A binder for the mRNA interferase RelE/StbE of Chromatiaceae faces a chemically mixed site. Helices and strands bring leucine, valine and methionine together with lysine and arginine, so a nanobody must cover greasy surface while accommodating charged groups that are costly to strip of water. Every structure and outcome here is computed, not measured.

Target sequence: MAHYQLKLHKDAAKFLRSLPARMRDRVRDKLDMLMDNPHDMQRLDVKPMVGENGLWRLRVGSIRLIYEVQEHYLVIYVVTAGNRGDVYKKRG

Starting nanobody: QVQLVESGGGSVQAGGSLRLSCAASGSTSIIGVMGWFRQAPGKEREGVAALLVDIGATYYANSVKGRFTVSLDNAKNTVYLQMNSLKPEDTALYYCAAGEEHDFQSMMTGDADYWGQGTQVTVSA

Predicted complex (target, then binder):
């Protein structure tokens, strides 16, 4: 059973919709796992972001998702999604 | 500016299956989440299942998990609810709902932006 609910920033949702179906399915599968345990470093390629308190990065192939775990609300908020270099530029 | 039209309700004996459909029309590009609510007589309306339309991530109420499946046909702007192993307590008026947000909050709280008129599901013992 999922312990967390997913929330996507509008721009992250748009990026994910633009993915080829196979890659979108892979990302969805990883996000389902994230909702079970947002810090599961054993099954997911996740780690805290350096210098960004409270933010984490999930990697799926060439795709990076930056997310925040809102523990009070049990929400995983995906703030940014993009390709490797692009996701770090948008955060500026 | 979004219209939702449900279909597929009906009567079935316990253990049976039904598939509900909800076709979205109008400004469908603004939809971020779609899903289903239900309300039995004398009970509060409850969220049943939903999905985020852009990625296909899903949410299920504990009472239906493992028995119900929500899915989306992007080409038809249609969300489905496959209901298997139906029980008498699943008897309710089922509503399709949609929100502009990209999270499940409105499908959990009942604050969806758009609603269908509902389709009755009746499960006999």
């Amino acid at each position: 059973m999922a312990h967390y609910q997913l929330k996507l920033h509008k721009d992250a949702a748009k990026f994910l919709r633009s993915l080829p179906a196979r890659m979108r399915d892979r990302v969805r599968d990883k996000l389902d796992m994230l909702m079970d345990n947002p810090h599961d470093m054993q099954r997911l390629d996740v780690k805290p972001m350096v210098g960004e308190n409270g933010l984490w990065r999930l990697r799926v192939g060439s795709i990076r998702l930056i997310y925040e775990v809102q523990e009070h609300y049990l929400v995983i908020y995906v703030v940014t999604a993009g390709n490797r270099g692009d996701v770090y530029k948008k955060r500026g | 500016q979004v219209q939702l039209v449900e279909s597929g309700g009906g009567s079935v004996q316990a253990g049976g299956s039904l598939r509900l459909s909800c076709a979205a029309s109008g400004s469908t590009s603004i939809i971020g989440v779609m899903g289903w609510f239900r309300q039995a007589p004398g009970k509060e309306r409850e969220g049943v299942a939903a999905l985020l339309v852009d990625i296909g991530a899903t949410y299920y109420a504990n009472s239906v998990k493992g028995r119900f499946t929500v899915s989306l046909d992007n080409a038809k702007n249609t969300v489905y609810l496959q209901m298997n192993s139906l029980k008498p307590e699943d008897t309710a008026l089922y509503y399709c709902a949609a929100g502009e947000e990209h999270d499940f909050q409105s499908m959990m709280t009942g604050d969806a932006d758009y609603w269908g008129q509902g389709t009755q599901v009746t499960v006999s013992a």

Numbering runs sequentially along each chain rather than by an antibody scheme, and all edits are in the binder. At the start, its CDR2 loop spans the target's strand and helices, while CDR3 runs beside the target strand from Gln5 to Leu8.

## Variant 1: positions 53 and 55

In p.Val53Trp/p.Ile55Gln, the original valine grazes target Arg17, and the isoleucine nestles among target Leu16, Arg24, Val27 and Arg28. Carrying these edits, the nanobody is predicted to be a far weaker binder than the starting design. No reliable complex emerges. Tryptophan may crowd the interface, or polar glutamine may suit the greasy patch poorly.

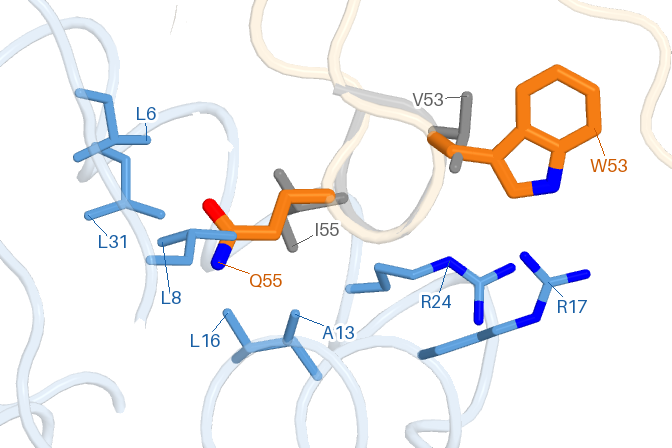
The p.Val53Trp/p.Ile55Gln variant is overlaid on the earlier pose near target Leu16, Arg17 and Arg24, with old side chains gray, new ones orange and target residues blue. Each close-up shows one of several predicted models, with close polar atoms joined by dashes; the text goes by what most predictions agree on, which may be fewer bonds.

## Variant 2: positions 52 and 55

The edits p.Leu52Phe/p.Ile55Val replace a leucine resting on target Leu6 and Leu8 and shorten the same isoleucine. The change is predicted to hurt binding severely, leaving the binder's placement uncertain. Both replacements are hydrophobic, so shape probably matters at one or both positions.

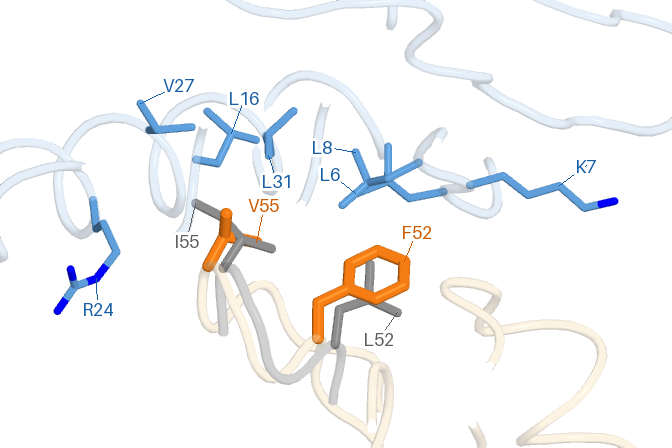
The edits p.Leu52Phe/p.Ile55Val appear with target Leu6, Leu8, Leu16 and Val27.

## Variant 3: position 103

The edit p.Asp103Lys reverses a charge lying against target Lys7. Given this edit, the binder is expected to bind much worse. No dependable pose is found, plausibly because the two lysines repel each other.

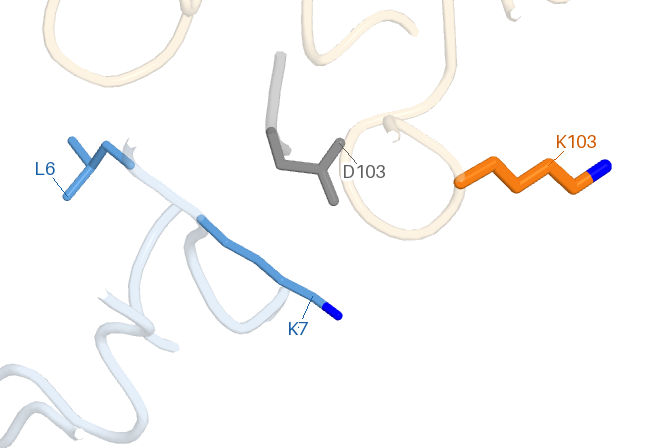
The p.Asp103Lys variant is overlaid on the earlier pose beside target Leu6 and Lys7.

## Variant 4: position 54

With p.Asp54Ala, we remove an aspartate that touches target Ala13 and forms a salt bridge with target Arg17. The binder is now expected to bind more readily, and becomes the best design so far. Alanine keeps only the Ala13 contact. The salt bridge may not have repaid the cost of pulling a carboxylate out of water.

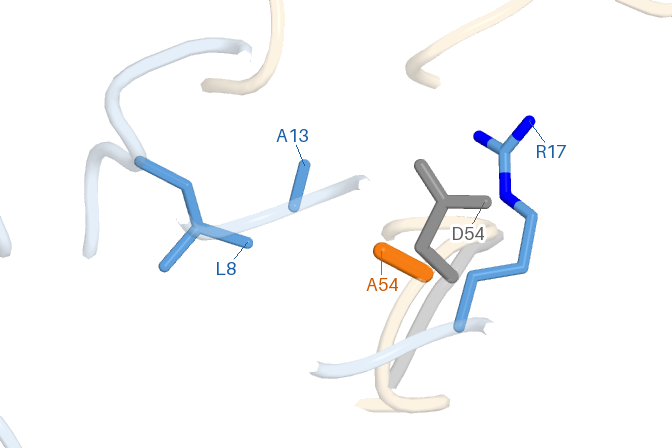
The edit p.Asp54Ala appears with target Leu8, Ala13 and Arg17.

## Variant 5: position 104

The edit p.Phe104Tyr adds a hydroxyl to a ring that only brushes target Gln5 and Leu6. Carrying it, the nanobody is predicted to bind about as well as the best design so far, and the edit is dropped. Tyrosine settles against both residues, but the closer contact apparently adds little.

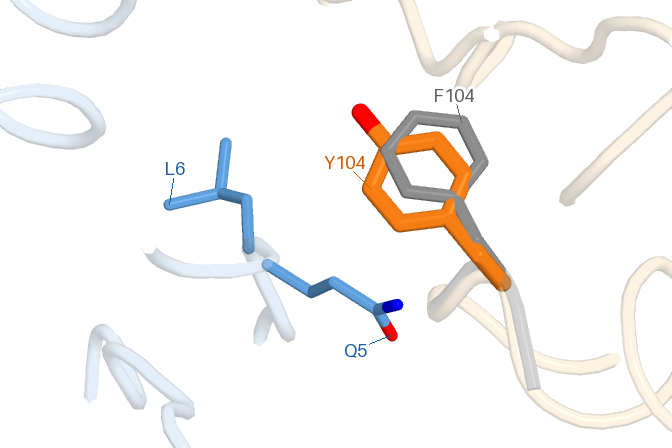
The edit p.Phe104Tyr appears beside target Gln5 and Leu6.

## Variant 6: positions 103 and 104

The edits p.Asp103Arg/p.Phe104Leu replace the aspartate at target Lys7 and the ring near target Gln5 and Leu6. This change is predicted to hurt binding badly. Leu104 gains a backbone hydrogen bond to target Leu6 and binder Ile55 reaches target Leu31, but binder Met108 leaves target Gln5. Arg103 lies against target Lys7, making like charges the natural suspect.

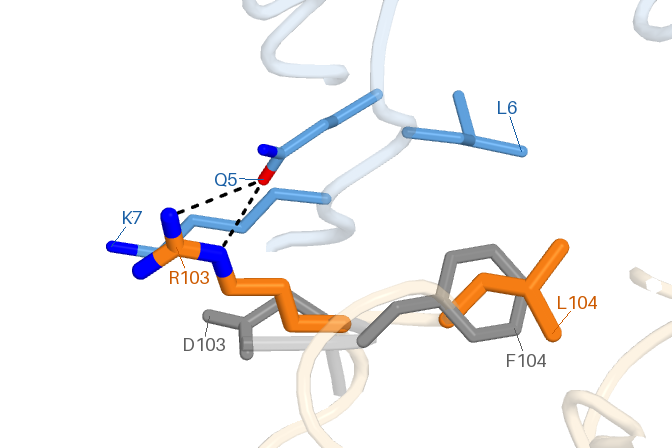
The edits p.Asp103Arg/p.Phe104Leu appear with target Gln5, Leu6 and Lys7.

## Variant 7: positions 53 and 103

In p.Val53Glu/p.Asp103Phe, the outgoing residues lie by target Arg17 and Lys7 respectively. Given both edits, the binder is expected to bind far worse. Glu53 forms a salt bridge with target Arg17, and Phe103 covers target Lys7 and Val75, while binder His102 and Met108 lose target Lys10 and Gln5. Glutamate may contribute, but the common thread with variants 3 and 6 is losing Asp103, suggesting its negative charge matters.

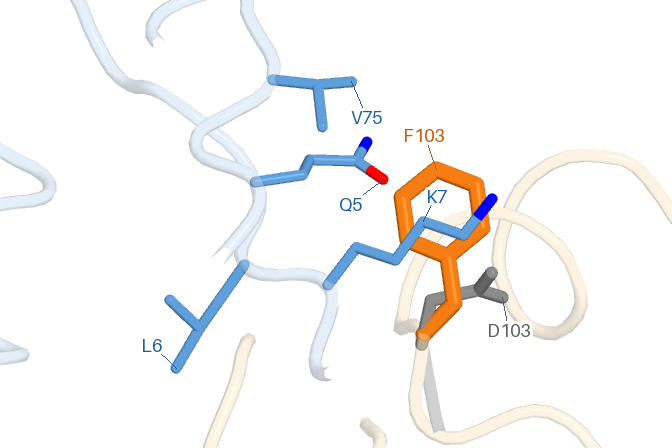
The p.Asp103Phe edit appears with target Lys7 and Val75.

## Variant 8: positions 34 and 57

The edits p.Met34Val/p.Ala57Val replace a CDR1 methionine with no lasting target contact and an alanine that skims target Leu6 and Arg28. The binder is now expected to bind more readily, and both edits carry forward. Val34 stays off the target. Val57 meets target Leu6, Leu31 and Met35, and binder Ile55 also reaches Leu31, so fuller hydrophobic packing is a plausible explanation.

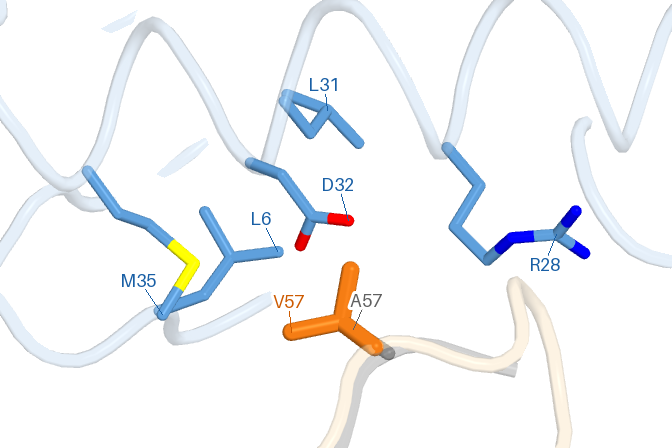
The p.Ala57Val edit appears with target Leu6, Leu31 and Met35.

## Variant 9: positions 104 and 105

In p.Phe104Leu/p.Gln105Arg, the old ring lightly touches target Gln5 and Leu6, and the glutamine has no persistent partner. Carrying these edits, the nanobody is modelled as a stronger binder, and it becomes the best design so far. Leu104 bonds backbone to backbone with target Leu6 and contacts target Leu6 and Met35. Arg105 lies across target Gln5, Tyr73 and Val75, and binder Glu101 gains a salt bridge to target Lys7. The pair seems to grip the strands better, though neither edit is tested alone.

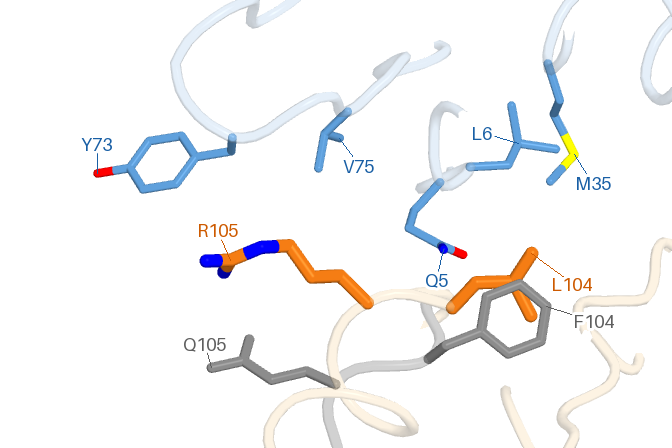
The edits p.Phe104Leu/p.Gln105Arg appear with target Gln5, Leu6, Met35, Tyr73 and Val75.

## Variant 10: positions 52 and 54

The edits p.Leu52Lys/p.Ala54Val alter the leucine on target Leu6 and Leu8 and the alanine on target Ala13. The change is predicted to hurt binding severely, and no convincing complex forms. A charge among leucines is probably costly, and valine may also be too bulky.

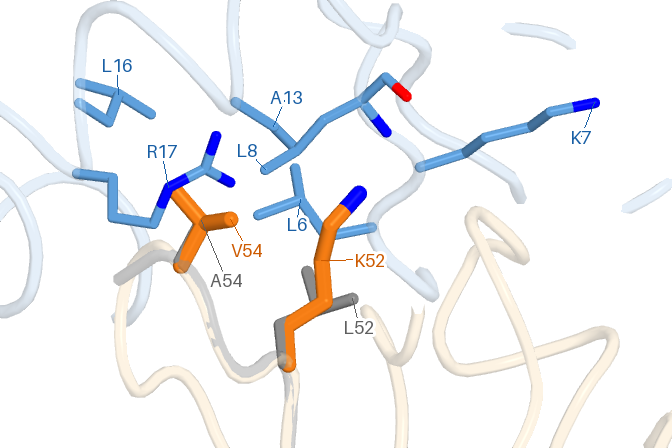
The p.Leu52Lys/p.Ala54Val variant is overlaid on the earlier pose near target Leu6, Leu8 and Ala13.

## Variant 11: positions 54 and 57

With p.Ala54Asp/p.Val57Phe, we replace the alanine at target Ala13 and the valine now against target Leu6, Arg28, Leu31 and Met35. Given these edits, the binder is predicted to bind worse. Asp54 restores the salt bridge to target Arg17, and Phe57 extends to target Asp32. Binder Ile55 loses target Leu31 but gains a backbone hydrogen bond to target Arg28. Variant 4 casts suspicion on the aspartate, though the ring may also displace Ile55.

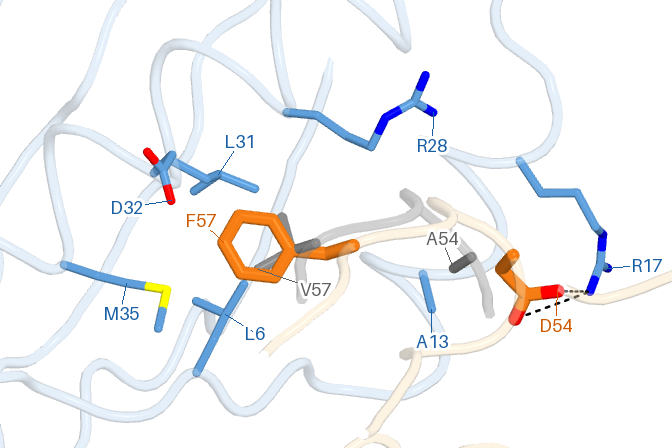
The edits p.Ala54Asp/p.Val57Phe appear with target Ala13, Arg17, Leu31, Asp32 and Met35.

## Variant 12: position 59

The edit p.Tyr59Gln removes a ring resting on target His3 and Gln5. The binder is expected to bind about as before, so tyrosine stays. Glutamine loses His3 but touches and hydrogen bonds to Gln5, perhaps an even trade.

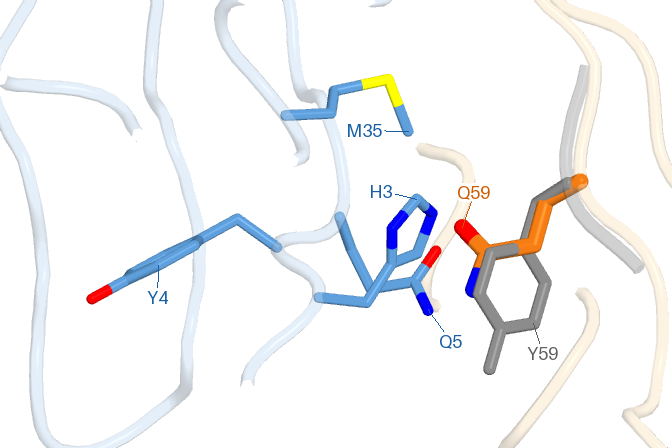
The edit p.Tyr59Gln appears with target His3, Tyr4 and Gln5.

## Variant 13: position 58

In p.Thr58Gln, the original threonine is at the fringe of target Met35. Carrying this edit, the nanobody is predicted to bind much like the best design so far, which stands. Glutamine is just as marginal a contact, so it likely has little to offer.

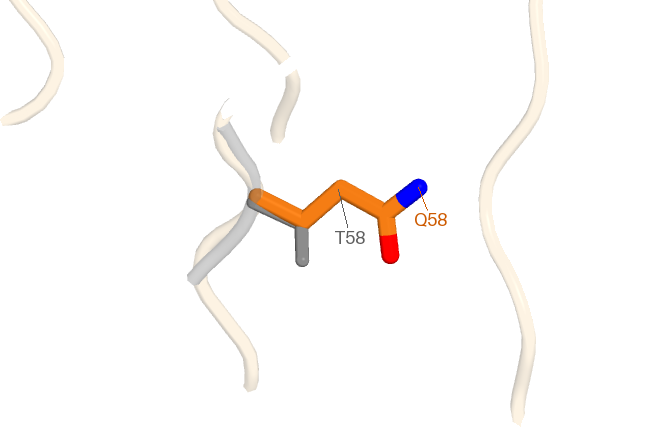
The edit p.Thr58Gln is shown, with no target residue close enough to draw.

## Variant 14: position 34

The edit p.Val34Met reverts a residue that sits off the interface. The change is predicted to be roughly neutral, and valine is retained. Methionine also stays off the target, although binder Arg105 loses target Gln5. This points to Val57 as the source of the gain in variant 8.

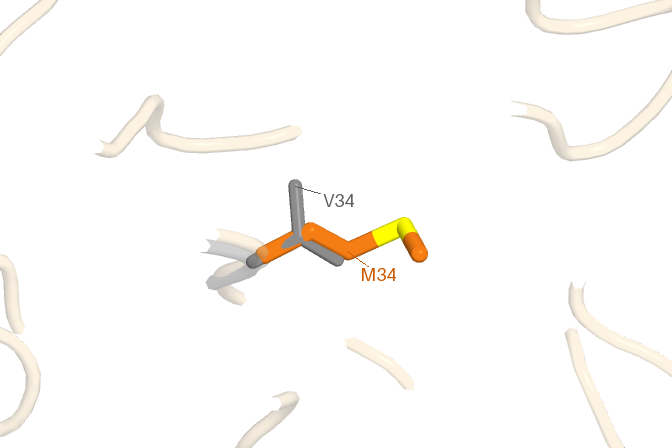
The edit p.Val34Met is shown, with no target residue within drawing range.

## Variant 15: position 102

The edit p.His102Leu replaces a histidine that bonds backbone to backbone with target Leu8 and contacts target Leu8, Lys10 and Ala13. Given this edit, the binder is predicted to bind far worse. Leucine keeps all these contacts, while the salt bridge from binder Glu101 to target Lys7 disappears. The contacts do not readily explain so large a drop.

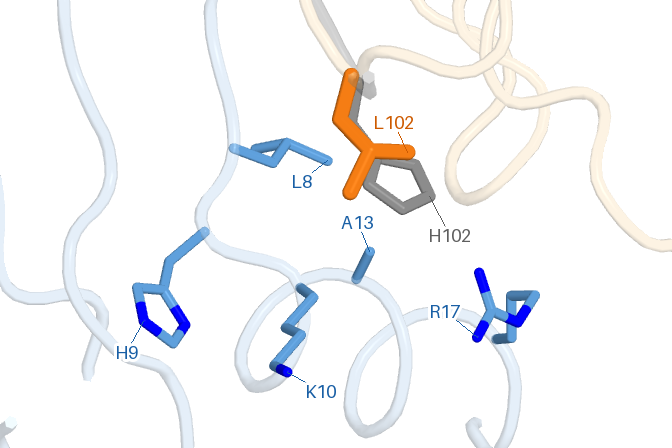
The edit p.His102Leu appears with target Leu8, Lys10 and Ala13.

## Variant 16: position 53

The edit p.Val53Thr replaces a valine that by now makes no consistent target contact. The binder is expected to bind more readily, and the edit is kept. Thr53 hydrogen bonds to target Arg17, which binder Ala54 now also touches. Threonine probably supplies a polar partner without extra bulk or charge. The Glu101 salt bridge to target Lys7 is lost here too, so it seems dispensable.

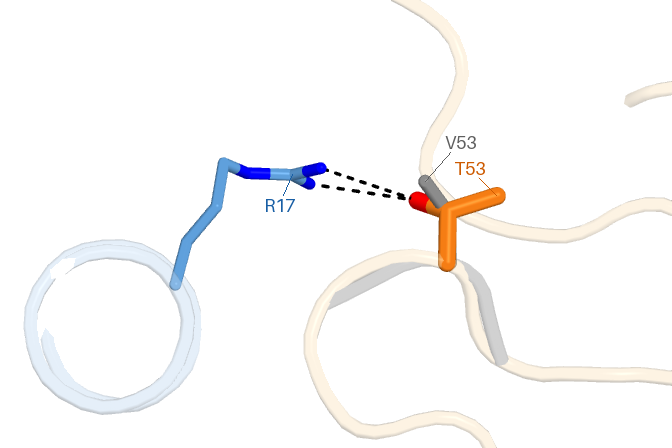
The edit p.Val53Thr appears beside target Arg17.

## The resulting design

The overall best is variant 16, which carries p.Met34Val/p.Val53Thr/p.Asp54Ala/p.Ala57Val/p.Phe104Leu/p.Gln105Arg. It has a confidently modelled interface and is predicted to bind far better than the starting nanobody.

Final sequence: QVQLVESGGGSVQAGGSLRLSCAASGSTSIIGVVGWFRQAPGKEREGVAALLTAIGVTYYANSVKGRFTVSLDNAKNTVYLQMNSLKPEDTALYYCAAGEEHDLRSMMTGDADYWGQGTQVTVSA

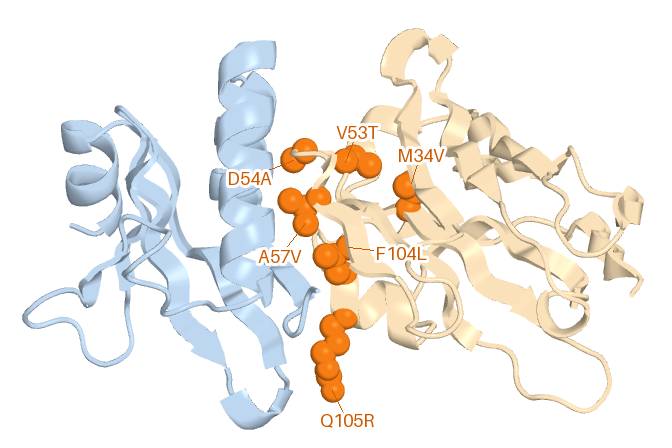
The whole final complex shows the target in pale blue, the binder in pale orange and the side chains changed from the start as orange spheres.

## What the target wants

In CDR2, the predictions favor medium-sized aliphatic side chains: Leu52 on target Leu6 and Leu8, Ile55 against the helices around target Leu16 and Val27, and Val57 on target Leu6, Leu31 and Met35. Near target Arg17, they favor small, uncharged residues, with Thr53 making a hydrogen bond and Ala54 lying alongside.

In CDR3, they favor His102 and Leu104 pairing their backbones with the target strand, acidic Asp103 beside target Lys7, and the long Arg105 side chain across target Tyr73 and Val75. Binder positions 34, 58 and 59 tolerate the substitutions tried.

The predictions argue most directly against a positive charge at binder position 103, leucine at 102 and aspartate at 54. Replacing Leu52 or Ile55, putting a large ring at 53 or 57, or adding an acid at 53 also looks risky, although that evidence comes only from paired edits.